# Substitutions in a minibinder against a Flavobacterium DUF4488 protein

The target is a DUF4488 domain-containing protein from Flavobacterium: MKAKFILLFLFVFCWNMHAQVDIQKRFQSDSRKYYIWNKEFEKYELKETEYENTIIDIREIGSKTNGYIVLCMYDNGQVRMHHGSIIEFTQTSEEEGTWLIRSKFMRAKLVYNPKENTITYLYDAEGKRYSKLMIFSVTPDEIPNASLKTVAKTDD

The starting design is a 65-residue minibinder: GLVLDLRADDAEAVLGEPHPPGPLEAYVEFQAQRQGVPLDEAALARYVRRARRRLQRMVDRARAA

Predicted starting complex, target first:
Amino acid sequence: MKAKFILLFLFVFCWNMHAQVDIQKRFQSDSRKYYIWNKEFEKYELKETEYENTIIDIREIGSKTNGYIVLCMYDNGQVRMHHGSIIEFTQTSEEEGTWLIRSKFMRAKLVYNPKENTITYLYDAEGKRYSKLMIFSVTPDEIPNASLKTVAKTDD
Amino acid sequence: GLVLDLRADDAEAVLGEPHPPGPLEAYVEFQAQRQGVPLDEAALARYVRRARRRLQRMVDRARAA
């Protein structure tokens, strides 16, 4: 009789833990390759290889199709920031995930390949094609607890 | 101290993000990492407030122009 209550409590507790998971992922990068689509040769051509720091945050809020992505990258003495809302997630293979993002470039796509330790970022959409692409070499990291607490305290 | 170099062309989109940690927290953390400036919870909060206020002023000036 008391075993029924314990089992029910564990089930409800486990279910609540699953429902409350917000996935927050951060990646560090110390190098990237930048490509632009060449219409004449119909391929992406490498423009630059840069050994500059980037962080890439993926925040999923309740589901894989809800949340946002932020890239902060150092470029020629300045920090550039790309960010947008996640509107779709696709498992493209056993080892690869793809996020479709709405950003100021209209549409962008982010592809994480954990086997290769790369993030591919396609952006600056024109019709059905992304004109720009970056491939980051990445290492997983964590979002600091201080950042999480600070946002909660400063919300007015 | 920490040097923040924010551009106005991203300001409205950055200010509009509702969910922590948001773009400003990531930006401040990235700048602190680059510049070797230690951040605790209180320092992060101060820099984020300063950055948000600066961005809001940039948006306000751009709208008035």
């Amino acid at each position: 009789m008391k075993a029924k209550f314990i089992l029910l409590f564990l089930f409800v507790f486990c279910w609540n833990m699953h429902a409350q998971v917000d996935i927050q992922k951060r990646f560090q990068s110390d190098s990237r390759k930048y490509y632009i689509w060449n219409k004449e040769f119909e391929k992406y051509e490498l423009k630059e290889t840069e050994y500059e720091n980037t962080i890439i945050d993926i925040r999923e809020i309740g589901s894989k199709t809800n949340g946002y992505i932020v890239l902060c990258m150092y470029d020629n003495g300045q920090v550039r920031m790309h960010h947008g809302s996640i509107i779709e997630f696709t498992q493209t293979s056993e080892e690869e995930g793809t996020w479709l993002i709405r950003s100021k470039f209209m549409r962008a796509k982010l592809v994480y390949n954990p086997k290769e330790n790369t993030i591919t970022y396609l952006y600056d959409a024109e019709g059905k094609r992304y004109s720009k692409l970056m491939i980051f070499s990445v290492t997983p990291d964590e979002i600091p607890n201080a950042s999480l607490k600070t946002v909660a305290k400063t919300d007015d | 101290g920490l040097v923040l170099d924010l551009r106005a062309d991203d300001a409205e989109a950055v200010l509009g993000e509702p969910h922590p940690p948001g773009p400003l927290e990531a930006y401040v953390e990235f700048q602190a990492q680059r510049q070797g400036v230690p951040l605790d919870e209180a320092a992060l909060a101060r820099y984020v407030r300063r950055a948000r206020r600066r961005l809001q002023r940039m948006v306000d000036r751009a709208r008035a122009a």

The site lies mostly on the target's β-strands, where Ile55, Val70, Cys72, Val79 and Met81 offer a hydrophobic surface alongside Tyr68, Tyr74, His83 and several charged residues. The binder's second helix lies against these strands, with further contacts from its first helix, the connecting loop and its third helix. All structures and outcomes here are computed predictions, not laboratory measurements.

## V14I/A26P

V14I/A26P ranks higher than the starting design. In the binder's first helix, Ile14 keeps valine's contact with target Met81 and also reaches His83. In the second, Pro26 rests against target Asp57 and Val70, which alanine only grazes. Binder Glu25 gains a salt bridge to target Arg59, while binder residues 19 to 21 lose backbone hydrogen bonds. Slightly larger nonpolar side chains may fill the interface better, though neither substitution is tested alone. This variant becomes the current lead.

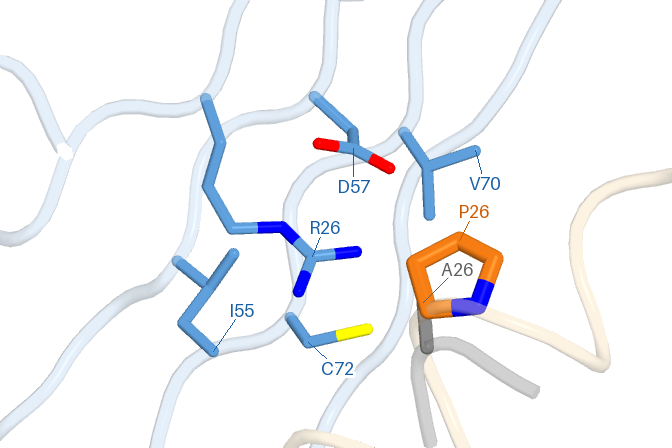
A26P near target Asp57 and Val70, with the old side chain in gray, the new one in orange and target residues in blue. Dashes in these pictures mark polar contacts in a single prediction; a bond that most other predictions lack is treated as absent in the text.

## H19M/P20K/P21Y

H19M/P20K/P21Y is expected to be a weaker binder than the current lead. The binder's loop residue His19 lies against target Ile61, Gly67 and Tyr68 and hydrogen-bonds to Asn66; methionine finds no lasting partner. Binder Lys20 remains peripheral, and Tyr21 trades proline's contact with target Arg59 for Ile61 and Tyr68. The binder shifts, and its new contacts apparently do not repay the losses.

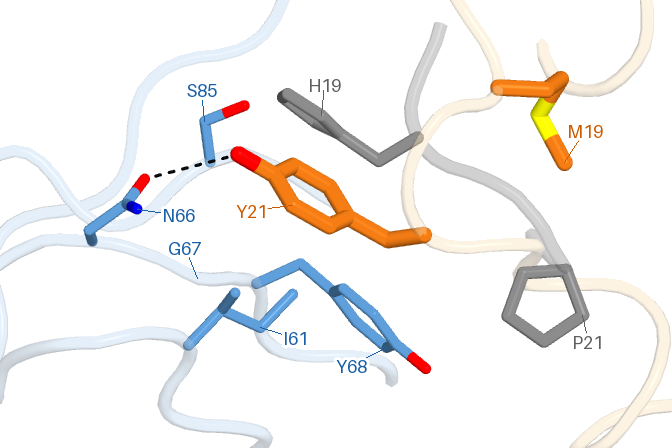
P21Y and H19M near target Ile61, Asn66 and Tyr68, with the old binder overlaid on the new pose.

## E17H/P23A/Q33I

E17H/P23A/Q33I ranks far lower than the current lead. Replacing binder Glu17 and Gln33 removes hydrogen bonds to target Ser85 and Gln28, although both new side chains find packing partners. Binder Ala23 loses proline's close fit against target Val70 and His83, and the binder moves. Both the missing hydrogen bonds and the thinner packing may contribute.

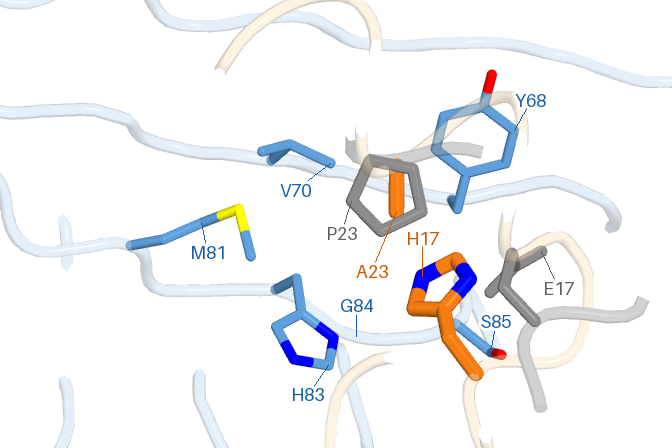
E17H and P23A beside target Tyr68, Val70, His83 and Ser85.

## P20N/E29L/Q31E

With P20N/E29L/Q31E, the design is expected to be a much weaker binder. Binder Asn20 gains contact with target Tyr68, but Leu29 cannot keep glutamate's salt bridge to target Arg26. Binder Glu31 largely loses glutamine's contact with target Val79, and the pose changes. Removing a charge pair while placing a new charge near a hydrophobic residue is plausibly costly.

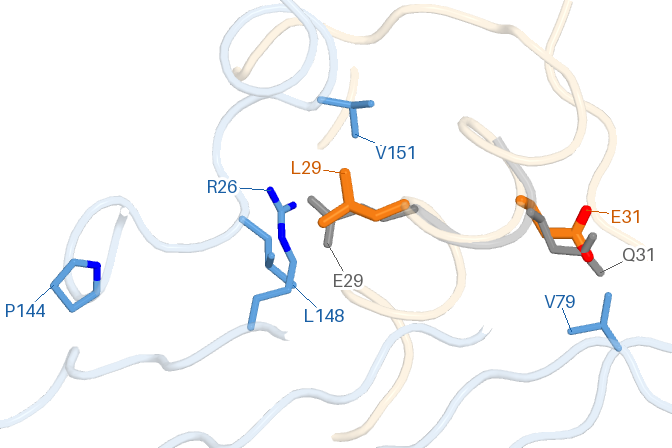
E29L and Q31E with target Arg26, Val79 and Leu148.

## H19E/Y27A

H19E/Y27A ranks lower than the current lead. Binder Glu19 keeps none of histidine's contacts, and Ala27 is too short to cover target Val79 and Met81 as tyrosine does. The binder settles differently, bringing its N-terminus against target Gln78 and Val79, but this seems insufficient to offset losses in both the loop and the second helix.

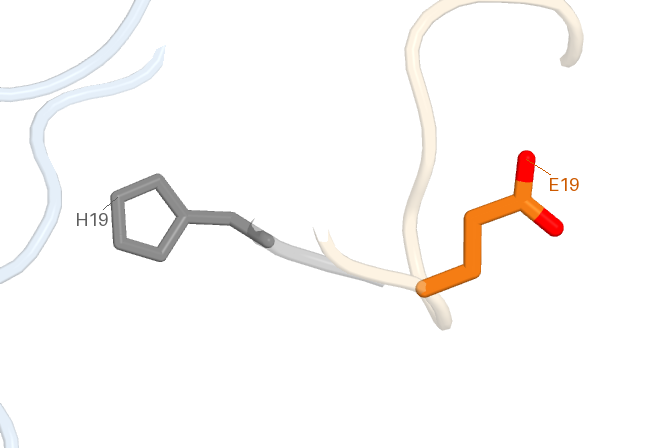
H19E, with the old binder overlaid on the new pose and no target residue near enough to draw.

## D5N/I14A

D5N/I14A is expected to bind more weakly. Binder position 5 has little contact with the target before or after. Ile14, however, sits against target Met81 and His83, whereas alanine only brushes His83. The binder shifts and its loop loses packing against target Ile61 and Tyr68, suggesting that bulk in the first helix helps position neighboring segments.

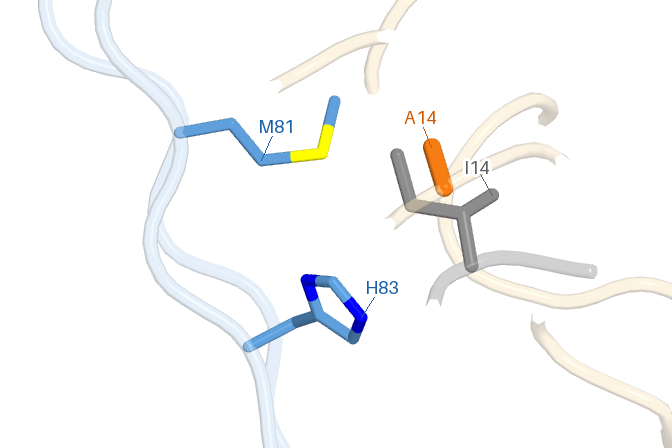
I14A next to target Met81 and His83.

## P20V/R34W

The P20V/R34W variant ranks far lower. Binder position 20 goes from marginal contact to none that persists. In the second helix, Trp34 retains arginine's contact with target Tyr74 but not Val79, and binder Gln33 loses its hydrogen bond to target Gln28. These modest changes do not fully explain so large a drop.

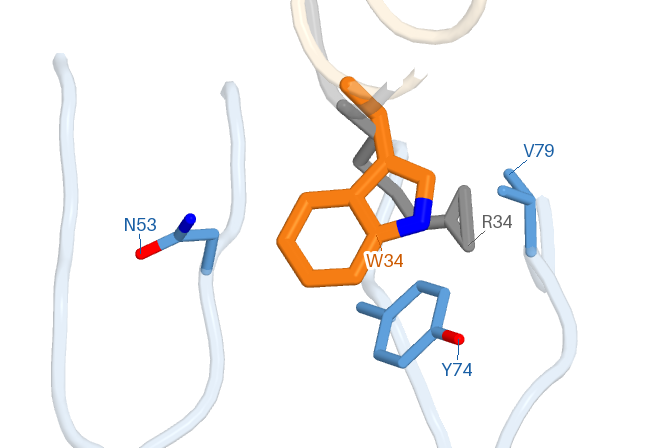
R34W near target Asn53, Tyr74 and Val79.

## H19E/G22R/F30E

H19E/G22R/F30E is expected to be a far weaker binder. The variant cannot be placed reliably on the target, so its contacts are unknown. In the current lead, binder Phe30 nestles among target Asn53, Thr54, Ile55, Cys72, Met73 and Val79. Burying a carboxylate in that largely nonpolar patch would probably be costly, but binder His19 and Gly22 also make contacts, and their replacement may add to the damage.

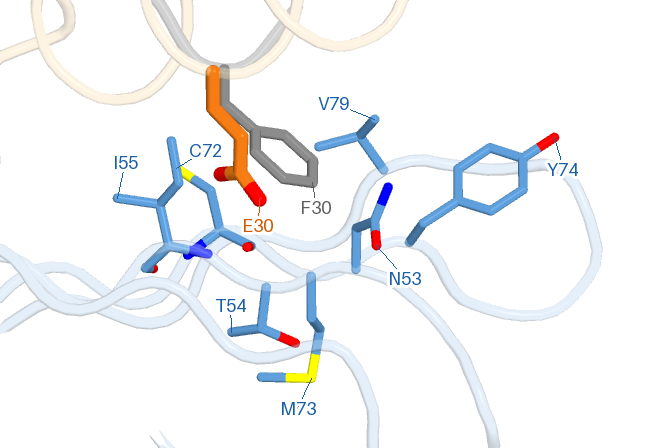
F30E overlaid on the earlier design's pose, among target Ile55, Cys72, Met73 and Val79.

## G22R/E29L

G22R/E29L ranks lower than the current lead. Binder Gly22 makes a backbone hydrogen bond to target Tyr68. Arginine instead lies against target Tyr68 and Arg59, bringing two positive charges together, and the pose shifts. Binder Leu29 again forfeits the salt bridge to target Arg26. Both substitutions appear to worsen the match of charges.

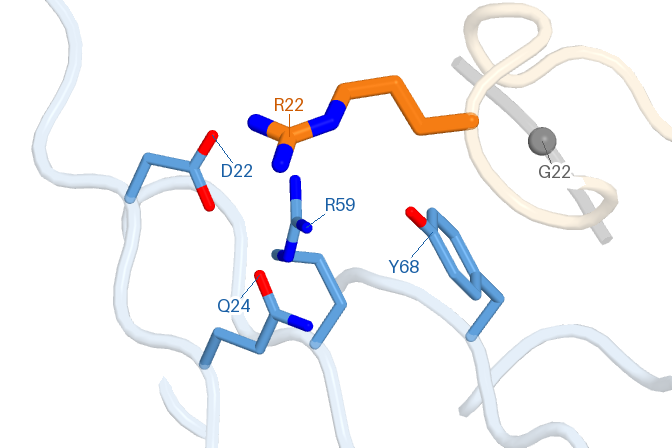
G22R beside target Arg59 and Tyr68.

## D5K/D10E/I14F

D5K/D10E/I14F ranks far lower. Binder Lys5 has no stable partner, Glu10 gains a hydrogen bond to the backbone of target Met81, and Phe14 contacts target Met81 and His83 just as isoleucine does. Elsewhere, binder Glu17, His19 and Gly22 lose interactions around target Tyr68 and Ile61. The larger ring may displace the adjoining loop, so local gains need checking against the whole interface.

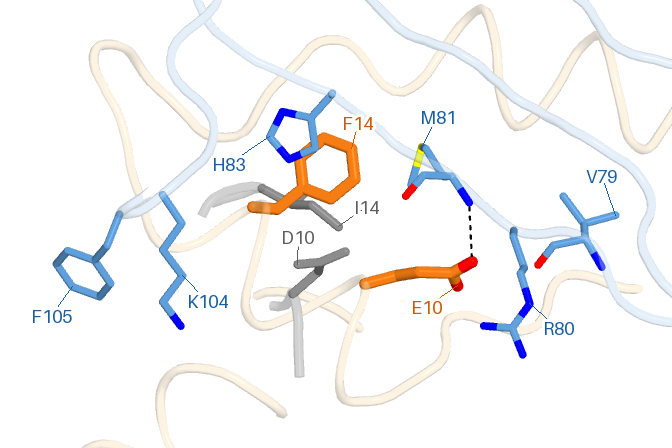
I14F and D10E with target Met81, His83 and Lys104.

## A13W/P21Q/F30A

A13W/P21Q/F30A is expected to be a weaker binder. Binder Trp13 gains contacts with target His83, Ser103 and Lys104, while Gln21 loses proline's contact with target Arg59. In a shifted pose, binder Ala30 makes a backbone hydrogen bond to target Tyr74 but keeps only Val79 of phenylalanine's packing partners. Vacating that patch probably outweighs the gains.

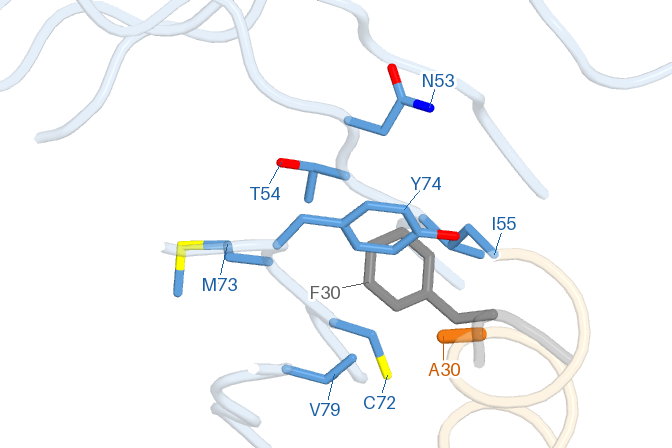
F30A facing target Ile55, Cys72, Tyr74 and Val79.

## I14T/Y27W/F30L

I14T/Y27W/F30L ranks much lower than the current lead. Binder Thr14 exchanges nonpolar packing for a hydrogen bond to target His83. Binder Trp27 adds contact with target Cys72, and Leu30 keeps most of phenylalanine's neighbors. However, the salt bridge to target Arg59 and the hydrogen bond to target Gln28 disappear. Touching similar residues may not mean fitting them equally well.

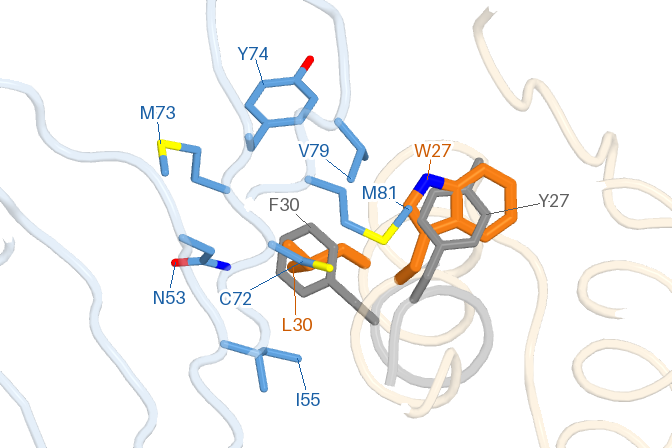
F30L and Y27W against target Ile55, Cys72, Val79 and Met81.

## P20A/F30M

P20A/F30M is expected to bind more weakly. Binder Ala20 has no persistent contact. Met30 reaches all of phenylalanine's partners and adds target Tyr74, including a backbone hydrogen bond, though binder Gln33 loses its bond to target Gln28. The contacts alone do not settle the cause; replacing a rigid proline and an aromatic ring with more flexible residues may carry a cost.

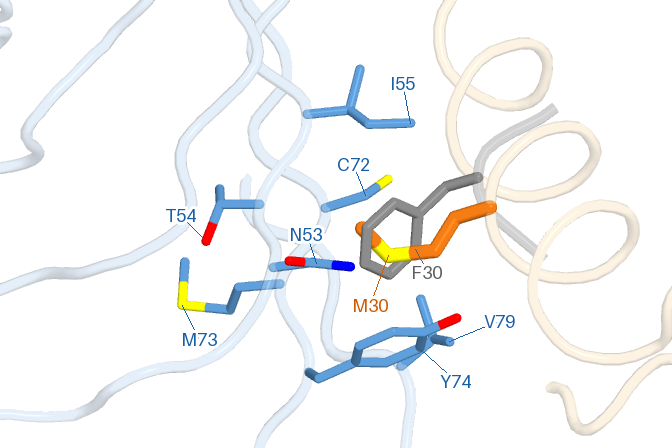
F30M among target Ile55, Cys72, Met73 and Tyr74.

## A13Y/P21Y

The A13Y/P21Y variant ranks lower. In the binder's first helix, Tyr13 meets target His83 and Phe105 and hydrogen-bonds to the His83 backbone. Binder Tyr21 gives up proline's contact with target Arg59 and only skims Tyr68, which also loses its packing with binder Glu17. As with Trp13, the extra contacts come with other substitutions, so their own value remains unclear.

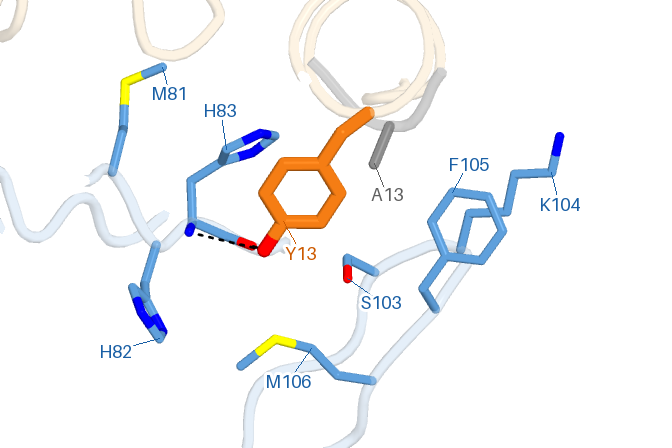
A13Y near target His83, Lys104 and Phe105.

## D10E/H19W

D10E/H19W is expected to be a weaker binder than the current lead. Binder position 10 stays at the margin of the site. Trp19 covers the same target surface as histidine, around Ile61 and Tyr68, but lacks the hydrogen bond to Asn66, and binder Glu17 loses its packing on target Tyr68. Histidine's compact, polar ring may suit this edge better.

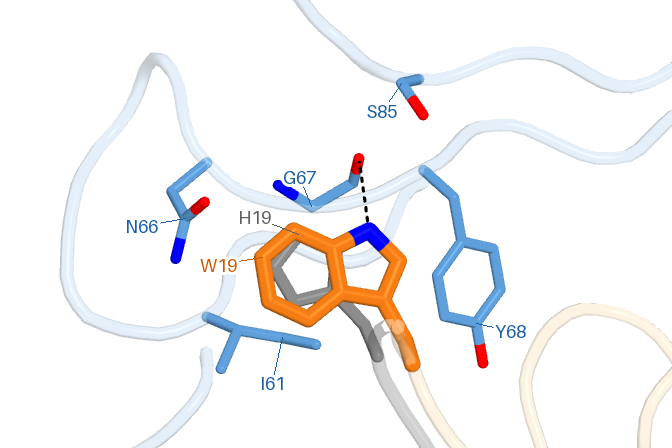
H19W with target Ile61, Asn66, Gly67 and Tyr68.

## P23I/P38Q

P23I/P38Q ranks higher. Binder Ile23 keeps proline's contacts with target Val70 and His83 and adds Tyr68, while the loop residue Gln38 only grazes target Val151. The binder shifts, gaining contacts with target Gln78, Val79 and Arg80 through its Leu6 and Arg7 as its Glu17 and His19 lose packing. Fuller hydrophobic coverage at position 23 is a plausible explanation, although the two substitutions are not separated. Both are carried forward in the current lead.

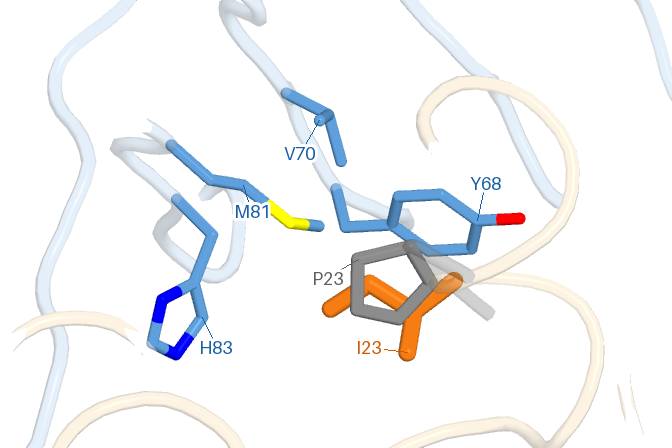
P23I beside target Tyr68, Val70, Met81 and His83.

## D9L/P21R/Y27L

D9L/P21R/Y27L is expected to be a stronger binder than that new lead. In a binder loop, Leu9 lies against target Arg80 and Met81, where aspartate makes little contact. Binder Leu27 keeps tyrosine's contact with target Met81 and exchanges Val79 for Cys72; binder Arg21 merely brushes target Asp156. The pose moves again, restoring binder His19 against target Ile61 and releasing the contacts just gained by binder Leu6 and Arg7. The leucines may enclose target Met81 more effectively, but the gain belongs to the three substitutions together, and all are kept.

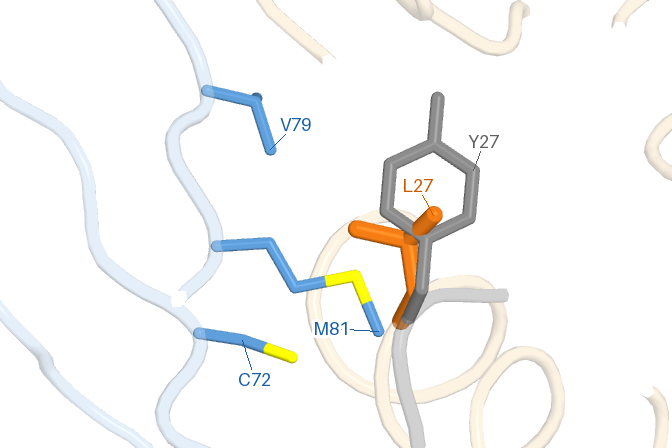
Y27L near target Cys72, Val79 and Met81.

## The resulting design

The best design carries D9L/V14I/P21R/P23I/A26P/Y27L/P38Q and ranks far higher than the start, with a confidently predicted interface.

Its sequence is: GLVLDLRALDAEAILGEPHPRGILEPLVEFQAQRQGVQLDEAALARYVRRARRRLQRMVDRARAA

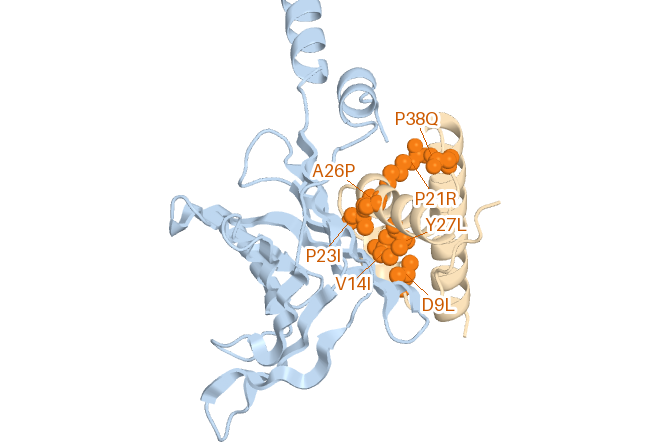
The whole complex, with the target in pale blue, the binder in pale orange and side chains that differ from the start as orange spheres.

## What this target wants from a binder

The predictions favor a continuous nonpolar face against the target's strands. Binder Phe30 covers the patch around target Ile55, Cys72 and Val79, and every variant replacing it ranks lower. Medium-sized aliphatic residues, binder Leu9, Ile14, Ile23 and Leu27, surround target Met81, while the compact Pro26 sits over target Val70.

Around this core, they favor matched polar partners. Binder Glu29, Asp10 and Arg34 form salt bridges with target Arg26, Lys104 and Glu52, respectively. Binder Gln33 and Glu17 hydrogen-bond to target Gln28 and His83, and binder His19 rests against target Ile61 and Tyr68.

The predictions disfavor variants that cut core side chains down to alanine, put a charge at binder position 30, break the pairings with target Arg26 or Gln28, or place arginine at binder position 22 beside target Arg59. Variants adding large aromatic rings also rank lower, even when they gain contacts. Because every variant combines substitutions, these preferences are inferences from patterns rather than isolated effects.